Side-chain edits in a minibinder against a class I SAM-dependent methyltransferase

A tyrosine, offering both an aromatic face and a hydrogen-bonding hydroxyl, projected from a helix beside a largely hydrophobic strand of the target, a class I SAM-dependent methyltransferase from Bacteroidales. An 82-residue minibinder was modelled against this site. All structures were computed, and effects on binding were estimated from those models rather than measured.

Target sequence: MQERQNNRRLYFQELATTSRKYYLPYIQAHKAIKAGMNILEVGCGNGGNLLPFAEMGCCTVGVDIAEIRINDATRFFREAGAKGIFVTCDIQ

Starting binder: DEDDEDDLDEDLKESLKEFAEVLKEVLKKFKNTDLIVVKINLADKKLAEEIMKILKRLVSKNVFFRIVDENGEVIEEELIEQ

The two are predicted to dock like this:
Amino acid sequence: MQERQNNRRLYFQELATTSRKYYLPYIQAHKAIKAGMNILEVGCGNGGNLLPFAEMGCCTVGVDIAEIRINDATRFFREAGAKGIFVTCDIQ
Amino acid sequence: DEDDEDDLDEDLKESLKEFAEVLKEVLKKFKNTDLIVVKINLADKKLAEEIMKILKRLVSKNVFFRIVDENGEVIEEELIEQ
């Protein structure tokens, strides 16, 4: 139980690192991302991709079909001290 | 259990209508959005083209569109601007 919870947390951190290094810079090459911007990710998973946007001061919202992933995103953002709204969305 | 283009076209059209309705509702709920990122796991070029048409009609703001392969690797990404 503790080890599985730690593995999901490590995966979230790995996604955040990849987003910081690859994902956010790729988007920045096409659109300036600034604090205060409203970012919506459809298919957000555990929120790792959104964390660097929140760290910049963006207002982040994530939606995903899997309630388990949304619960993780909410928990991990809270643990990281980041603000984010995560909603389970029944997208089929 | 046919995967032929004829069967896929009929089922594809119905699935696209459902997707468009769901996406429309999501966009209404999250207005005043400066950037929308949509992750779509697509294996069919025809489906990807139709999804792109829907996105271009429904989105009044910038949208980052991503197509991934079977392994989750990014095949194509497009930033759609107003």
């Amino acid at each position: 139980m503790q080890e599985r919870q730690n593995n999901r947390r490590l995966y979230f951190q790995e996604l955040a690192t990849t987003s910081r290094k690859y994902y956010l810079p790729y988007i920045q090459a096409h659109k300036a991302i600034k604090a205060g911007m409203n970012i919506l990710e459809v298919g957000c998973g555990n929120g790792g991709n959104l964390l660097p946007f929140a760290e910049m001061g963006c207002c982040t919202v994530g939606v995903d079909i899997a309630e388990i992933r949304i619960n993780d995103a909410t928990r991990f953002f809270r643990e990281a001290g980041a603000k984010g709204i995560f909603v389970t969305c029944d997208i089929q | 259990d046919e995967d032929d283009e004829d069967d896929l076209d009929e089922d594809l059209k119905e699935s696209l209508k459902e997707f468009a309705e769901v996406l429309k509702e999501v966009l209404k709920k999250f207005k005043n959005t400066d950037l929308i990122v949509v992750k779509i796991n697509l294996a069919d070029k025809k489906l990807a083209e139709e999804i792109m048409k829907i996105l271009k009609r429904l989105v009044s703001k910038n949208v980052f569109f991503r197509i991934v392969d079977e392994n989750g690797e990014v095949i194509e990404e497009e930033l759609i601007e107003q």

In the starting model, the binder's first strand paired with the target backbone at N38, L40 and V42. Binder V37 and R66 lay against the tyrosine, Y23, while binder F64 covered target Y26 and I27, and binder F30 met target V61. Each variant was compared with the baseline, the best design up to that point. Edits always refer to binder residues.

1. E25->K, V37->I and G72->H together improved the modelled interface. K25, on the first helix, formed a hydrogen bond to the backbone of target Q92, where glutamate had lacked a stable partner. I37 preserved the strand pairing but exchanged target Y23 for I27, and H72, in a loop, only grazed target Y23. Either the new bond or the larger strand side chain may have helped. All three edits entered the baseline.

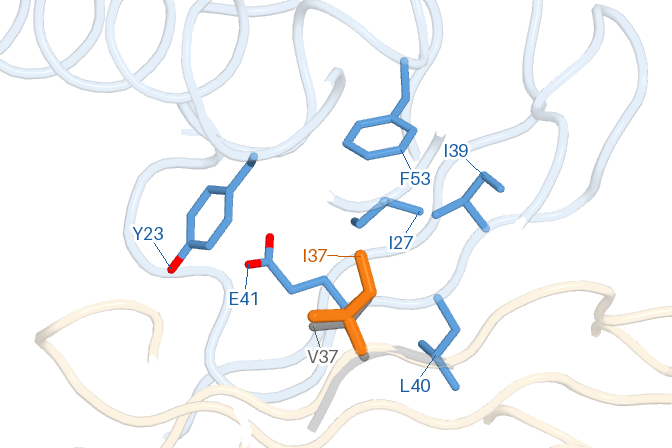
V37->I, with the old side chain in gray, the new in orange, and target residues including Y23, I27 and E41 in blue. Only one of the repeated predictions is pictured each time, with dashes for its possible hydrogen bonds; the text counts only contacts that most of the models share.

2. With I37->L and H72->G, predicted binding was essentially unchanged. Leucine kept the backbone pairing and lay against target Y23, I39, E41 and F53, leaving I27. Glycine gave up the histidine's marginal contact. Position 37 appeared to accept either aliphatic isomer, and the baseline was retained.

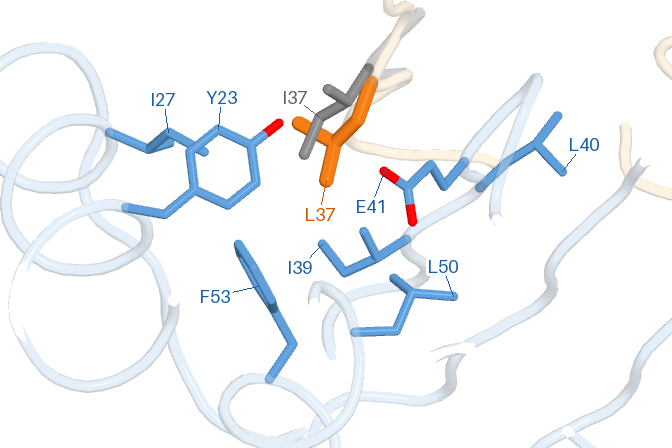
I37->L beside target Y23, I39, E41 and F53.

3. The variant carrying D34->Y, I36->L and I37->V was a far poorer predicted binder. In the baseline, D34 had hydrogen-bonded to target N38, while I36 and I37 lay along target L40 and E41. The variant could not be placed reliably, so its contacts offered no explanation. Since valine had already served at position 37, suspicion fell on the other edits, particularly the loss of the aspartate leading into the strand.

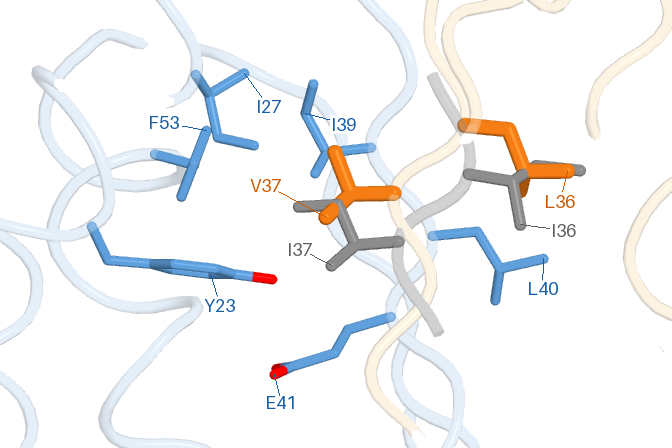
I37->V and I36->L with target I27, I39, L40 and E41.

4. V38->N, R66->F and N71->M greatly reduced predicted binding. V38 had rested on target V42, R66 had hydrogen-bonded to target Y26, and N71 had made no lasting contact. No trustworthy arrangement of the new complex emerged. Asparagine is polar and generally suits strands less well than valine, so it may have disturbed the pairing strand, but its effect was not isolated.

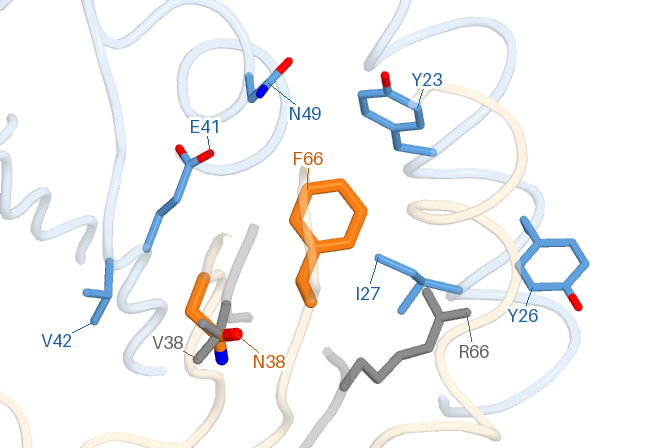
R66->F and V38->N with target Y23, Y26, I27 and V42.

5. After K25->E, T33->K and I36->V, the modelled interface deteriorated. Glutamate forfeited the bond to target Q92, and K33 lost the threonine's faint contact with target N38 and L40. The binder also moved: position 36 left target L40 for K31 and paired with the backbone of target N38, suggesting a slipped strand register. The edits were discarded.

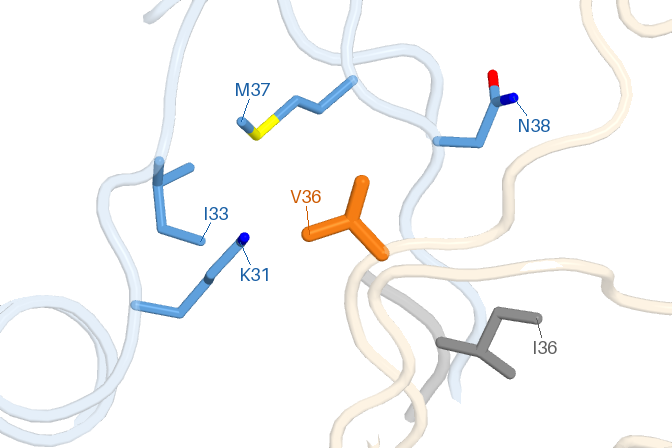
I36->V near target K31, M37 and N38, with the old binder laid onto the new pose.

6. V26->A and K39->V produced a far better predicted binder. In a shifted pose, A26 on the first helix reached target V63 as well as L40. V39, on the first strand, gave up the lysine's backbone bond to target V42 and settled against target Y23, as did binder F64 and R66. A smaller helix residue may have allowed a closer fit, while valine offered the tyrosine ring a compact nonpolar surface. Both edits were carried forward, their separate shares unknown.

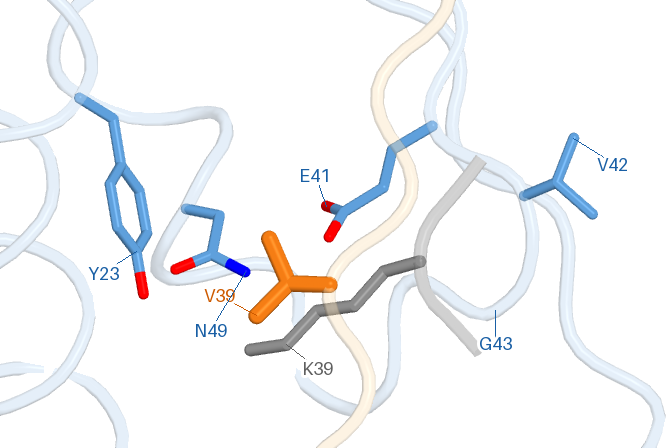
K39->V beside target Y23, E41 and V42.

7. Predicted binding was reduced by I36->L, N41->S and L79->I. L36 rested more fully on target L40, and I79, on the third strand, added target Y26 and I27 to the existing contact with H30. Position 41 engaged the target in neither form. The added contacts did not explain the decline, and the baseline stood.

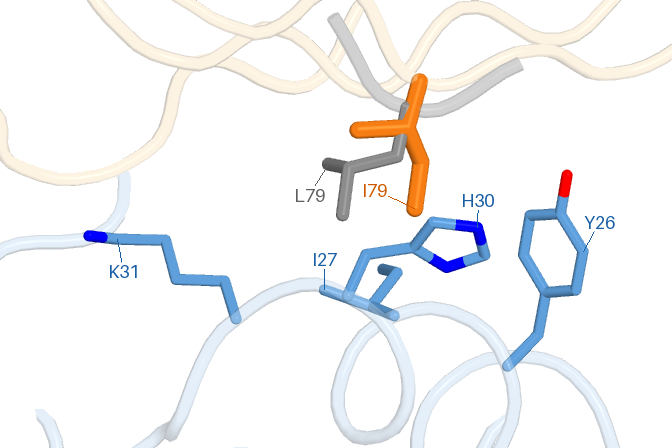
L79->I with target Y26, I27 and H30.

8. Combining E18->Q, A26->V and R66->Y gave a poorer predicted binder. The edited helix positions kept their partners, but Y66, on the second strand, lost the arginine's hydrogen bond to target Y23 and moved to Y26 and I27. The pose shifted, and binder I37 parted from target I39 and F53. Either the lost bond or the restored bulk at position 26 could have been responsible.

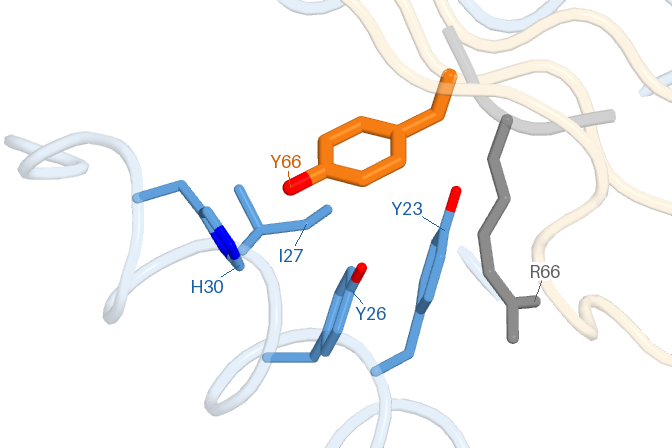
R66->Y near target Y23, Y26 and I27, with the old binder superimposed on the new pose.

9. With N32->D, I36->V and N41->F, the modelled interface improved. D32 retained the loop's backbone hydrogen bond to target N38, V36 remained at the fringe of target L40 and V42, and F41 brushed target Y11, which asparagine had not reached. Such small differences left the gain largely unexplained. This variant became the baseline.

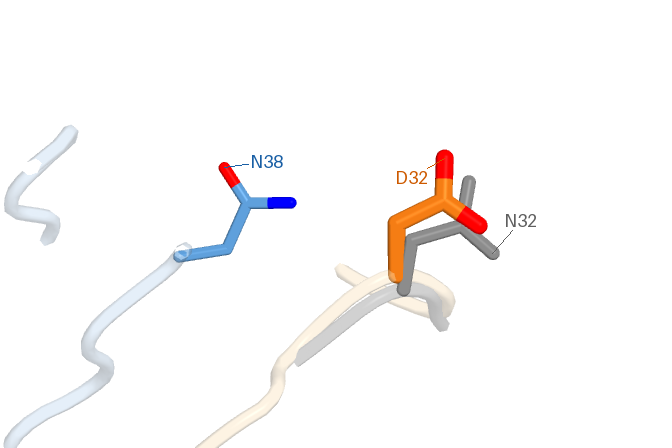
N32->D beside target N38.

10. K53->I and F64->L sharply reduced predicted binding. Position 53, on the second helix, had no persistent target partner before or after. On the second strand, F64 had spanned target Y23, Y26 and I27; leucine no longer reached Y23, and binder L35 also lost target I27. An aromatic ring probably filled this tyrosine-lined surface better, although an effect of I53 on the binder's fold remained possible.

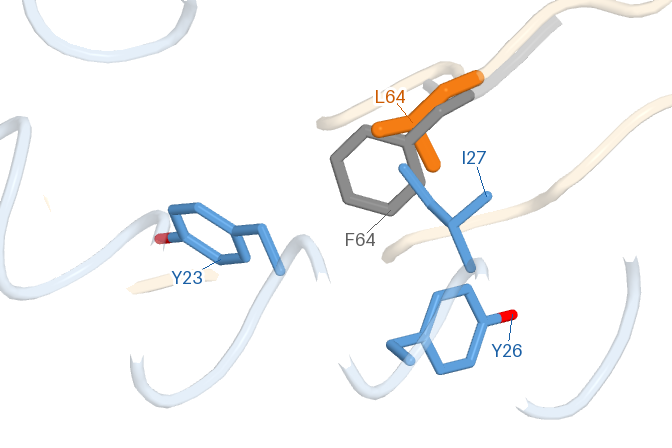
F64->L against target Y23, Y26 and I27.

11. F30->Y, L58->P and F64->L made a much poorer predicted binder. L64 again fell short of target Y23. In the loop, Y30 kept target V61 and added L40, while binder A26 lost target V63. P58 made no regular contact, but proline could have distorted the second helix. The repeated decline with L64 strengthened the case for phenylalanine without proving it.

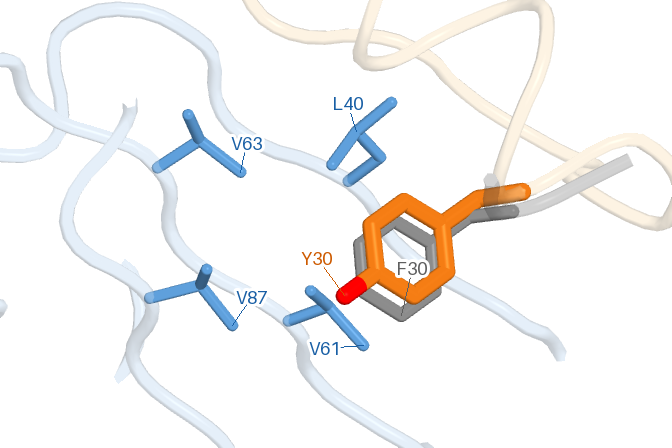
F30->Y among target L40, V61, V63 and V87.

12. The modelled interface deteriorated markedly with D9->E, V22->A and K56->P. V22, on the first helix, had touched target C89 and I91. Alanine retained only I91, and binder K25 also lost target C89. New hydrogen bonds elsewhere, to target N49 and Y11, did not compensate. Positions 9 and 56 lay outside the interface, so the likely causes were thinner hydrophobic packing, a proline in the second helix, or both.

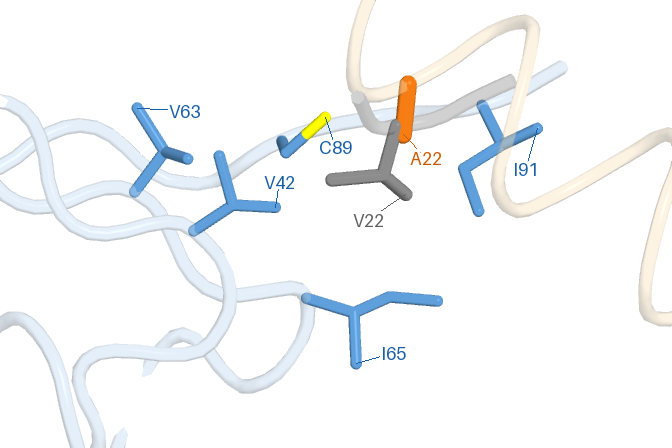
V22->A with target V42, C89 and I91.

13. Predicted binding was improved by L27->M, K29->R and N62->D. Where the loop asparagine had scarcely reached target K31, D62 formed a salt bridge with it. On the first helix, R29 lay against target V87 more fully than lysine had, while M27, like leucine, only skimmed target L40. Charge pairing and the arginine's longer reach were both plausible contributors. All three edits were kept.

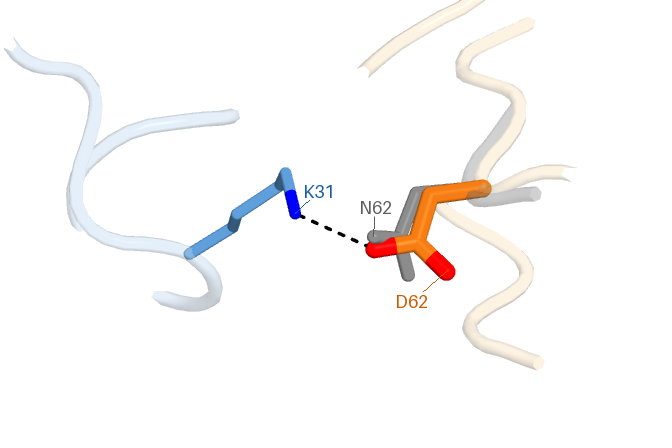
N62->D beside target K31.

14. A variant with V22->A, K56->P and N71->D was a far poorer predicted binder. Baseline V22 bridged target V42, C89 and I91, whereas alanine held only C89. Nearby binder residues L23, K25 and R29 lost packing too, as though the first helix had loosened. Neither position 56 nor 71 engaged the target. Because A22 again came with P56, their effects could not be separated.

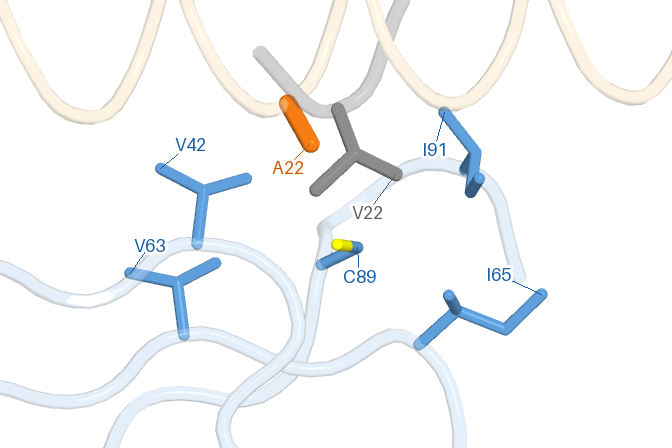
V22->A among target V42, V63, C89 and I91.

15. F30->H, F64->P and E81->Q caused the modelled interface to deteriorate severely. The more polar H30 kept target L40 and V61 but lost V63. P64 gained a backbone hydrogen bond to target Y23 but left Y26, and binder R66 lost its own bond to Y23. Q81 gave up only glancing contacts with target H30 and K31. Removing either phenylalanine may have been costly, and proline probably also strained the second strand.

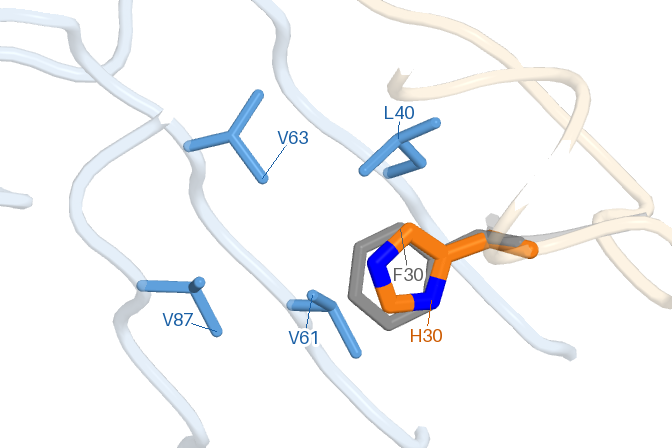
F30->H with target L40, V61 and V63.

16. With E21->F, V39->S and E77->K, predicted binding was greatly reduced. F21 still met target I91, and K77 still met target Y26, although both edits removed a negative charge. S39 left target Y23 and instead hydrogen-bonded to target E41 and the V42 backbone. As in the earlier comparison with lysine, nonpolar contact with the tyrosine seemed more valuable here than polar bonds, though other edits accompanied both comparisons.

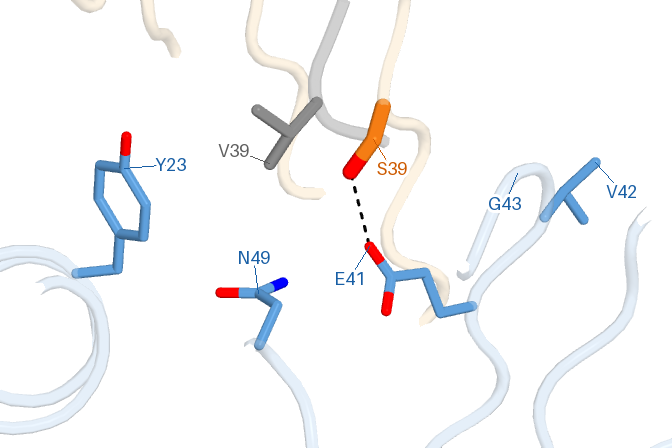
V39->S beside target Y23, E41 and V42.

17. T33->A, M52->V and S60->G left predicted binding about the same. Alanine preserved the loop's contact with target L40, suggesting that the threonine hydroxyl was dispensable. Positions 52 and 60 stayed clear of the target, and binder E77 lost target Y26 without evident net cost. The edits were not adopted.

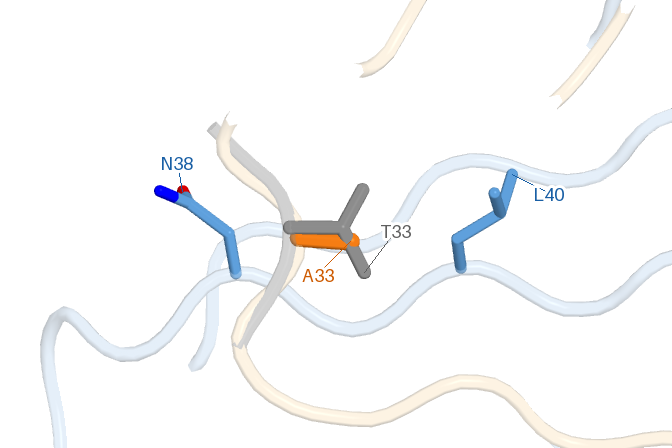
T33->A near target N38 and L40.

The best design was variant 13, which accumulated the edits of variants 1, 6, 9 and 13. It was a far better predicted binder than the starting design, and its interface was modelled with confidence.

Final binder: DEDDEDDLDEDLKESLKEFAEVLKKAMKRFKDTDLVIVVIFLADKKLAEEIMKILKRLVSKDVFFRIVDENHEVIEEELIEQ

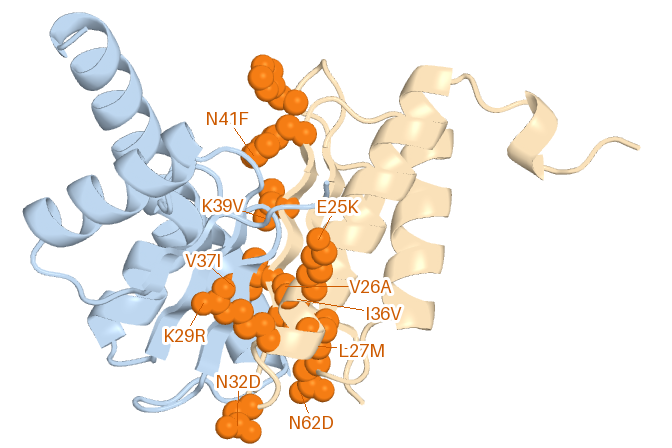
The final complex, with the target in pale blue, the binder in pale orange, and side chains that differ from the start as orange spheres.

The predictions favored a binder strand paired with the target backbone, with hydrophobic packing on either side. Binder D34, L35 and I37 supplied the pairing to target N38, L40 and V42, and position 37 accepted isoleucine or leucine. Against the target helix bearing Y23, Y26 and I27, the preferred binder combination was a compact nonpolar V39, an aromatic F64 and a hydrogen-bonding R66, with an acidic D62 facing target K31. On the other side, target L40, V42, V61, V63, V87, C89 and I91 were best matched by binder V22, a small A26, a nonpolar F30 and the long side chains of K25 and R29.

Because the edits came in groups, these preferences remained inferences. The predictions argued against polar side chains at binder positions 38 and 39, smaller ones at 22 and 64, aromatic replacements at 34 and 66, and proline within a helix or strand. Extra contacts alone did not ensure better predicted binding; the favored designs preserved the strand register and kept nonpolar surface against target Y23.